# A nanobody against a helical surface of rubrerythrin

The target was rubrerythrin from *Clostridium*, possibly a single domain of it: MYTVIDLIDKLIEIDRSSEEYYLKISKDDKLKEKIRILTKALAKKDRRHIDSYLEIKSKIQESEDVEVDFFTYDKAVKLIYEFTGLRKKEEFSLGIREFVLDALEFEKESLALVLRIRGLLVNSQADTYKENYKILTSIVELEKSHVKDIEGLKEYIN

The starting binder was a 125-residue nanobody (VHH): DVQLVESGGGSVQAGGSLRLSCAASGKIFNINIMGWFRQAPGKEREGVAAGYVEIPGTYYADSVKGRFTVSLDNAENTVYLQMNSLKPEDTALYYCAAGTVLRLRGLKPEPVDYWGQGTQVTVSS

Predicted starting complex, target first:
Amino acid sequence: MYTVIDLIDKLIEIDRSSEEYYLKISKDDKLKEKIRILTKALAKKDRRHIDSYLEIKSKIQESEDVEVDFFTYDKAVKLIYEFTGLRKKEEFSLGIREFVLDALEFEKESLALVLRIRGLLVNSQADTYKENYKILTSIVELEKSHVKDIEGLKEYIN
Amino acid sequence: DVQLVESGGGSVQAGGSLRLSCAASGKIFNINIMGWFRQAPGKEREGVAAGYVEIPGTYYADSVKGRFTVSLDNAENTVYLQMNSLKPEDTALYYCAAGTVLRLRGLKPEPVDYWGQGTQVTVSS
């Protein structure tokens, strides 16, 4: 059985990898203090985002229709792999401006990914009223909030 | 199965303003970028401005920065181009464009998946 819950778990793993990446940088004493402080803050935001995903999952009722047909699920998983393949490798020599801009673009791409996955659920307007679409809409709103939080870090690059 | 319908073109004197609009209909739920291209006679089609659907960010060609503003109305699935301080070199056929790809990193919205029919903008001296 393929579910939107399984898709959310894959999205959570993206945020866990991001958190681990930033934590690794925040503990590298070869790097400037401002970079370590920034990446510690970025890791903390990723942790809050993961916790918000887990809260949304915990509120999904057993009666809710969370099923996704195989072909739609397969397309969604392929989009997640494409997104993961677009991520940049670790960049230990990056300056603070580059870290902020890279983090912002990563979050915008994460929002684009969730919007595309939600769009895969729609064959007609009626599908936008279904429970799996509404669950992904909650994830979309969470991603929008995360983009806005990272935009607030732009003040550190001027 | 996505249709883009432009409107708002016309003739104006140099220094004037025009506002283009483009409404999207059909299977629009996967469109993630909308924007404007233009083609002057004898020239290649060029990107003018673009914005992302439900995602912050806009892009402008250098030749129009500060004069043109792109905006999207997500509720109406409509993209606008406000064109101020128009110059004769802005004379062109303006096309609405839309895309469904995940190529945000690295900037420009390419490739374009859907095109409108175009609306003429003519700027006289």

The site was a mostly helical surface where the target's nonpolar L111, A112, L113 and L115 lay among the charged K108, E109, R116 and R118. Initially, the binder's CDR1 lay toward target G119 and V122, CDR2 covered K108 and L115, and CDR3 ran from E109 to R116. Residues are numbered sequentially along each chain, not by an antibody scheme.

All structures and binding effects described here were predicted by computation, and none was measured. Each round tested replacements in the incumbent, the best binder up to that point.

## CDR3 and the CDR2 edge

In round 1, G106N gave a much poorer predicted binder. Binder G106 in CDR3 had no consistent contact with the target, yet the variant could not be docked with confidence. The contacts did not explain the loss, and the starting design remained the incumbent.

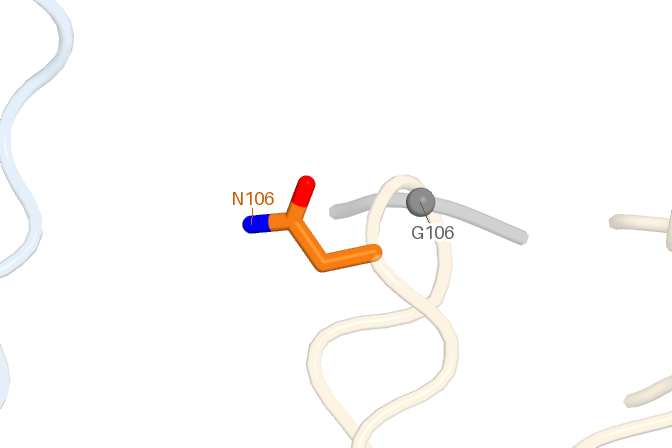
G106N in round 1, with no target residue near enough to draw; close-ups show the old side chain in gray, the new one in orange and target residues in blue. Here and below, any dashes link polar atoms that lie close in one sampled model; a bond that most other predictions lack is treated as absent in the text.

Round 2 combined G57S+P111E, which was predicted to stabilize the complex and became the incumbent. In CDR2, G57 had only grazed target K108, whereas serine packed against it. Position 111 in CDR3 made no regular contact as either proline or glutamate. Packing on target R116 passed from binder N30 to N32, while binder E54 and P56 stopped packing on target K144 and V147, respectively. The serine offered the more visible explanation, but neither replacement was tested alone.

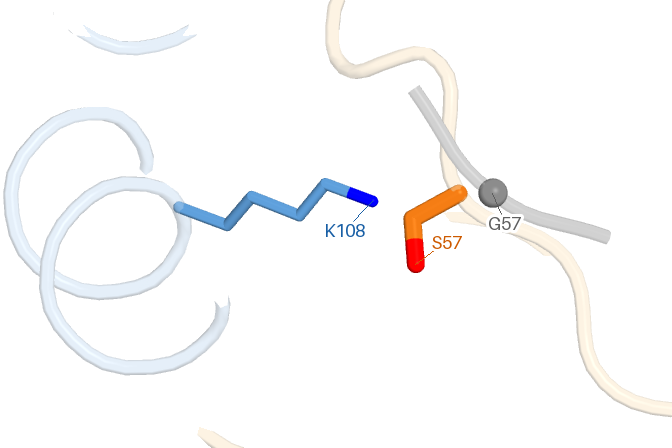
G57S beside target K108.

T100S, in round 3, was predicted to be severely damaging and was discarded. The backbone of T100 in CDR3 had hydrogen-bonded to target R116, but serine merely packed there. The binder also shifted, and its F29 and I55 lost their contacts with target T128 and K108. Serine keeps the hydroxyl and lacks only a methyl group, so threonine's branched shape may have helped position the backbone.

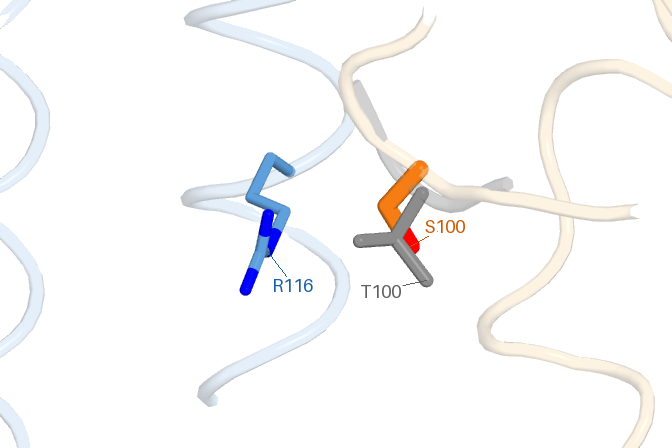
T100S near target R116, with the old binder laid onto the new pose.

## Contacts across the three loops

A much poorer predicted binder came from F29S+R103H in round 4, and the pair was dropped. In CDR1, F29 had rested on target G119, V122 and T128. In CDR3, R103 had packed on target L86 and E109 and formed a salt bridge with the latter. The variant had no reliable pose. Serine removed a broad nonpolar surface, and histidine is shorter than arginine and mostly uncharged, so either could have been responsible.

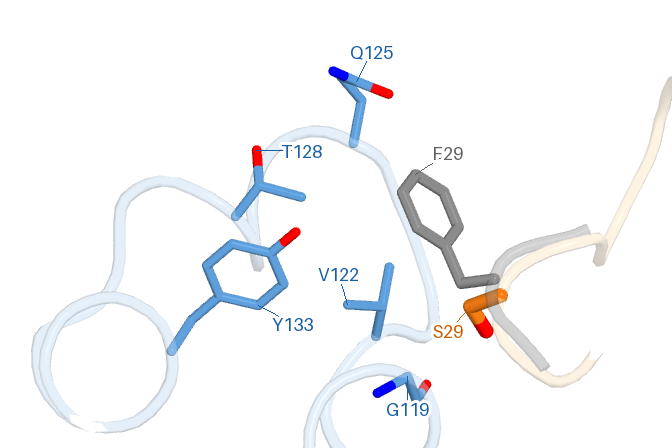
F29S near target G119, V122 and T128, with the variant laid onto the earlier design's pose.

Round 5 tested R103Y, which was predicted to destabilize the complex and was not kept. Tyrosine preserved the packing on target L86 and E109 but could not form the salt bridge. This suggested that the positive charge contributed something that bulk alone could not supply.

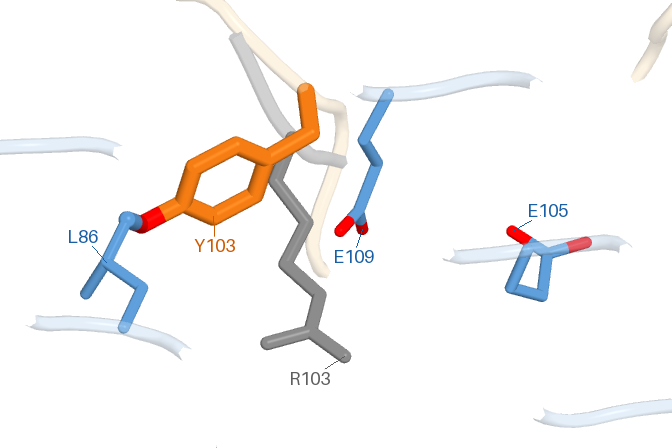
R103Y with target L86, E105 and E109.

In round 6, P56W was predicted to be highly damaging and was rejected. P56 in CDR2 had made only glancing contact with target K108 and E151, and with tryptophan no dependable pose emerged. Proline may have mattered for the loop's shape, or the large indole may have lacked room.

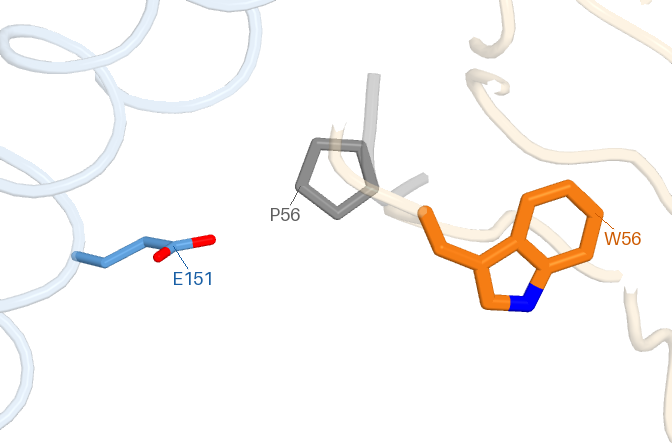
P56W near target E151.

F29L was predicted to be tolerated in round 7, but offered no clear gain and was not adopted. Leucine kept the contact with target T128 and exchanged G119 and V122 for Q125. As the pose moved, binder N32 hydrogen-bonded to the backbone of target L115 and binder Y52 reached target A112. Meanwhile, binder S57 left target K108, and binder T100 lost its backbone hydrogen bond to target R116. These gains and losses apparently balanced, so an aromatic ring did not seem essential at position 29.

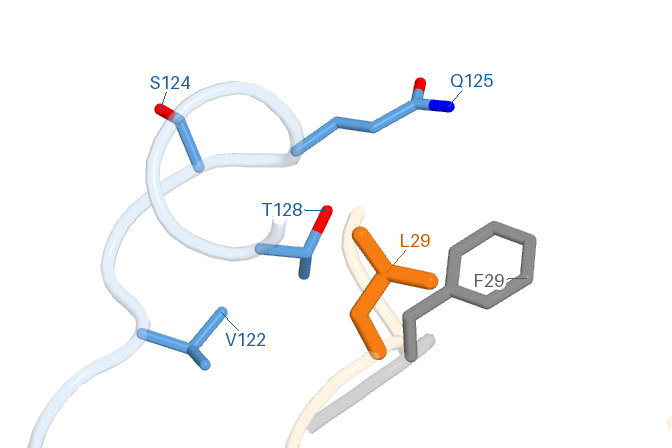
F29L among target V122, S124, Q125 and T128, with the old binder laid onto the new pose.

## CDR2 against target K108

Round 8 introduced S57N, which was predicted to destabilize the complex strongly. Asparagine still packed on target K108, but the pose changed. Binder I55 came away from target K108 and L115, while binder F29 picked up target N123, S124 and Q125. The larger side chain may have displaced CDR2 from the helix, and serine was retained.

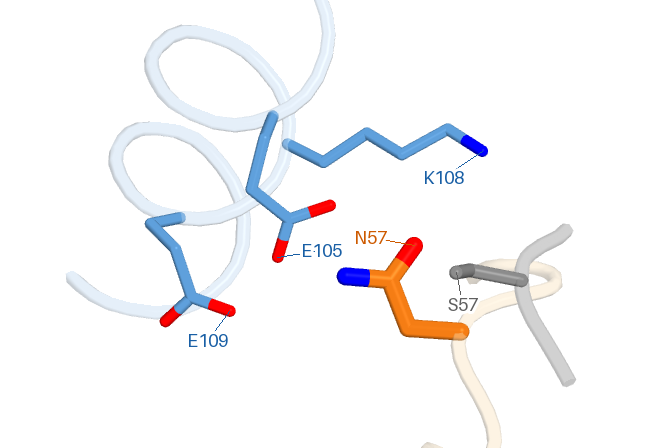
S57N with target E105, K108 and E109.

With S57L in round 9, the result was a poorer predicted binder, although by a smaller margin. Leucine also touched target K108 and shifted the pose. Binder I55 lost target K108 and binder E54 lost target L115, which new CDR1 contacts evidently did not offset. Since both a polar and a nonpolar substitute fell behind, size seemed the likelier constraint, and serine stayed.

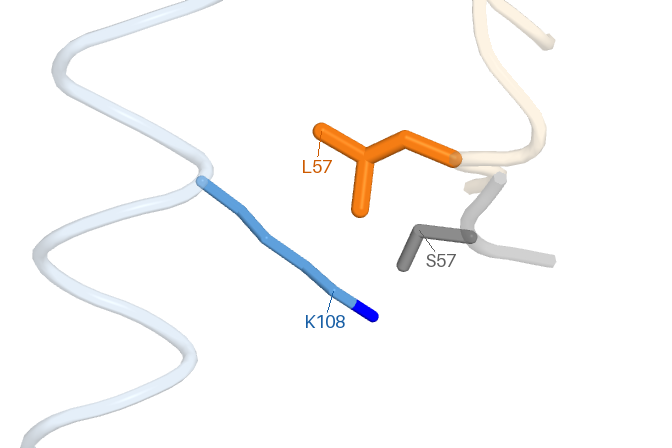
S57L against target K108.

## Around target L115, R116 and R118

The round 10 pair, N30L+T100D, was predicted to be very damaging and was set aside. The backbones of binder N30 and T100 had hydrogen-bonded to target R116, and N30 had also bonded to the backbone of target L120. The variant could not be placed reliably. Leucine has no hydrogen-bonding side chain, and aspartate lacks threonine's branching next to the backbone, but their effects could not be separated. An acid near the arginine was not enough to rescue this pair.

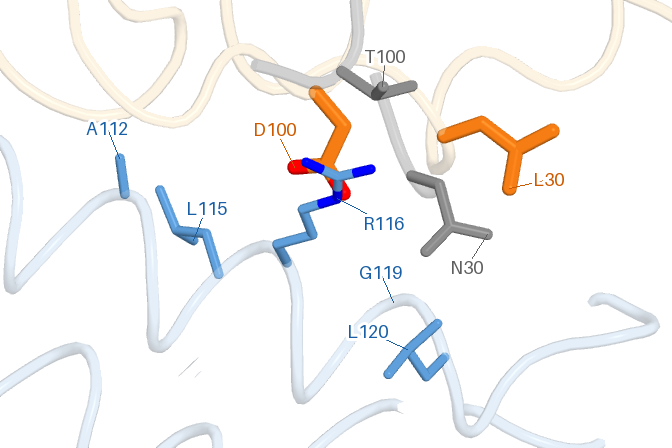
N30L+T100D near target L115, R116, G119 and L120.

In round 11, E54F yielded a far poorer predicted binder and was not carried forward. E54 in CDR2 had packed on target L115 and formed salt bridges with target R118 and K144. Phenylalanine kept only the packing, and neighboring binder I55 lost its own contact with L115. This basic patch therefore appeared to favor a carboxylate over extra nonpolar surface.

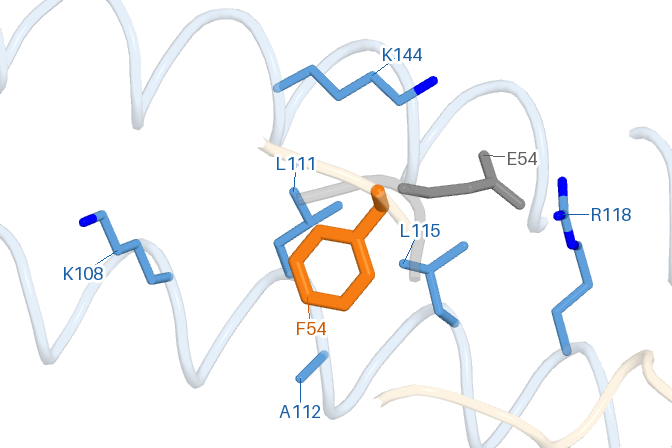
E54F with target L115, R118 and K144.

## Along CDR3

V112I was predicted to be advantageous in round 12 and entered the incumbent. Neither valine nor isoleucine had a lasting contact with the target. Elsewhere, binder N32 traded packing on target R116 for a hydrogen bond to the backbone of target A112, binder Y52 packed on that alanine, and binder S57 hydrogen-bonded to target K108. Binder R103 lost its packing on target L86. The added methylene presumably acted indirectly, by adjusting how the loops sat.

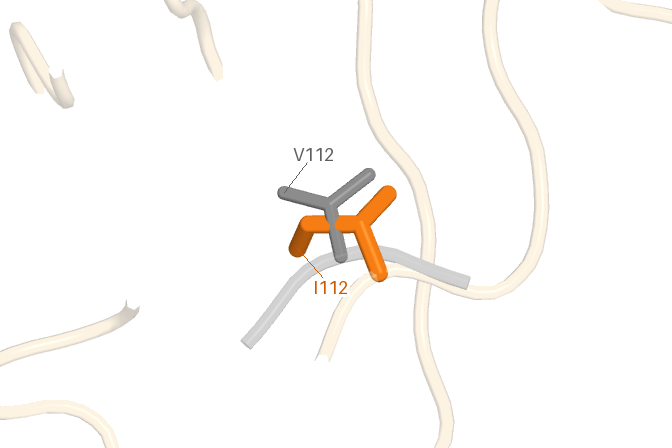
V112I, with no target residue near enough to draw.

Round 13 paired T100Y+L102Y, which was predicted to destabilize the complex severely and was rejected. T100 had packed on target R116, whereas Y100 packed on L115 and R116 and hydrogen-bonded to their backbones. L102 had sat against target F83, A112, L113 and R116. Y102 kept all but R116, reached target L79 and hydrogen-bonded to its backbone and to E82. However, binder N30 lost target G119 and L120, and binder N32 lost its bond to target A112. Together the rings may have crowded CDR1 away, illustrating that new contacts need not improve a design.

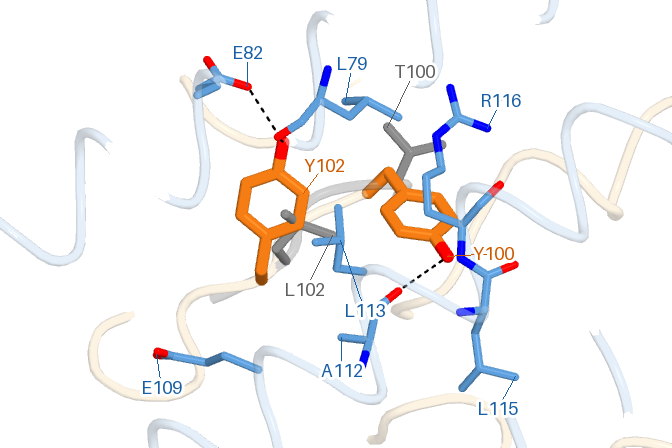
T100Y+L102Y with target L79, E82, A112, L113, L115 and R116.

G106N returned in round 14 and was predicted to be tolerated, without enough benefit to be kept. Position 106 again made no consistent contact, although binder N30 lost its packing on target G119 and binder E54 its salt bridge with target K144. The contrast with round 1 suggested that the effect depended on the surrounding sequence, which now included S57, E111 and I112.

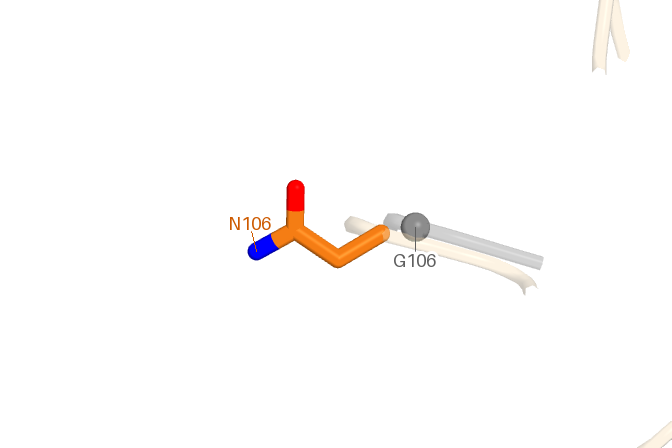
G106N in round 14, with no target residue near enough to draw.

In round 15, G99S produced a better predicted binder and was accepted. Neither residue engaged the target steadily, so the contacts offered no explanation. Serine is less flexible than glycine and might have steadied CDR3 next to T100.

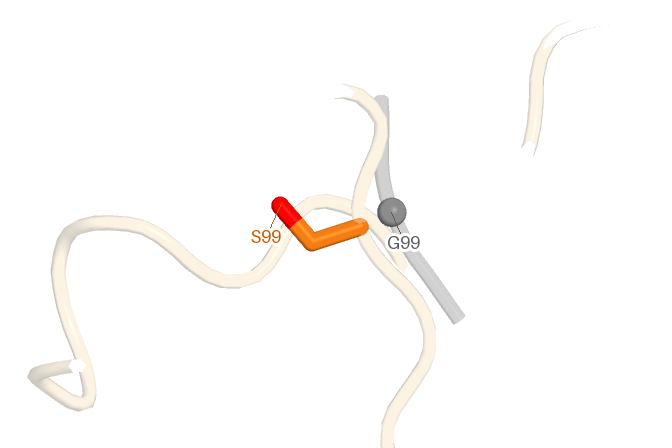
G99S, with no target residue near enough to draw.

## The resulting complex

The best design carried G57S+G99S+P111E+V112I and was a much better predicted binder than the start, with a confidently modelled interface. Its sequence was: DVQLVESGGGSVQAGGSLRLSCAASGKIFNINIMGWFRQAPGKEREGVAAGYVEIPSTYYADSVKGRFTVSLDNAENTVYLQMNSLKPEDTALYYCAASTVLRLRGLKPEEIDYWGQGTQVTVSS

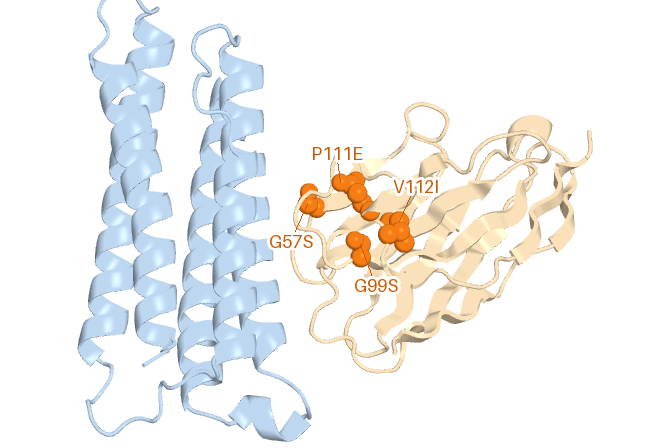
The final complex, with the target in pale blue, the binder in pale orange and side chains that differ from the start as orange spheres.

## What the target wants from a binder

The predictions favored a nonpolar center flanked by complementary charges. Binder I55 covered target K108, L111, A112 and L115, while binder L102 sat on target F83, A112 and L113. Position 54 called for an acid facing target R118, and position 103 for a base facing target E109. Binder R105 also paired with target E105, although it was never varied.

Small polar residues completed the modelled fit: serine at 57 against target K108, threonine at 100 against target R116, and asparagines at 30 and 32 bonding to the target backbone. Position 29 accepted either phenylalanine or leucine near target T128. Away from direct contact, the predictions favored the conservative CDR3 replacements G99S and V112I. They argued against removing the charge at 54 or 103, enlarging 56 or 57, trimming T100 to serine, and placing tyrosines at both 100 and 102.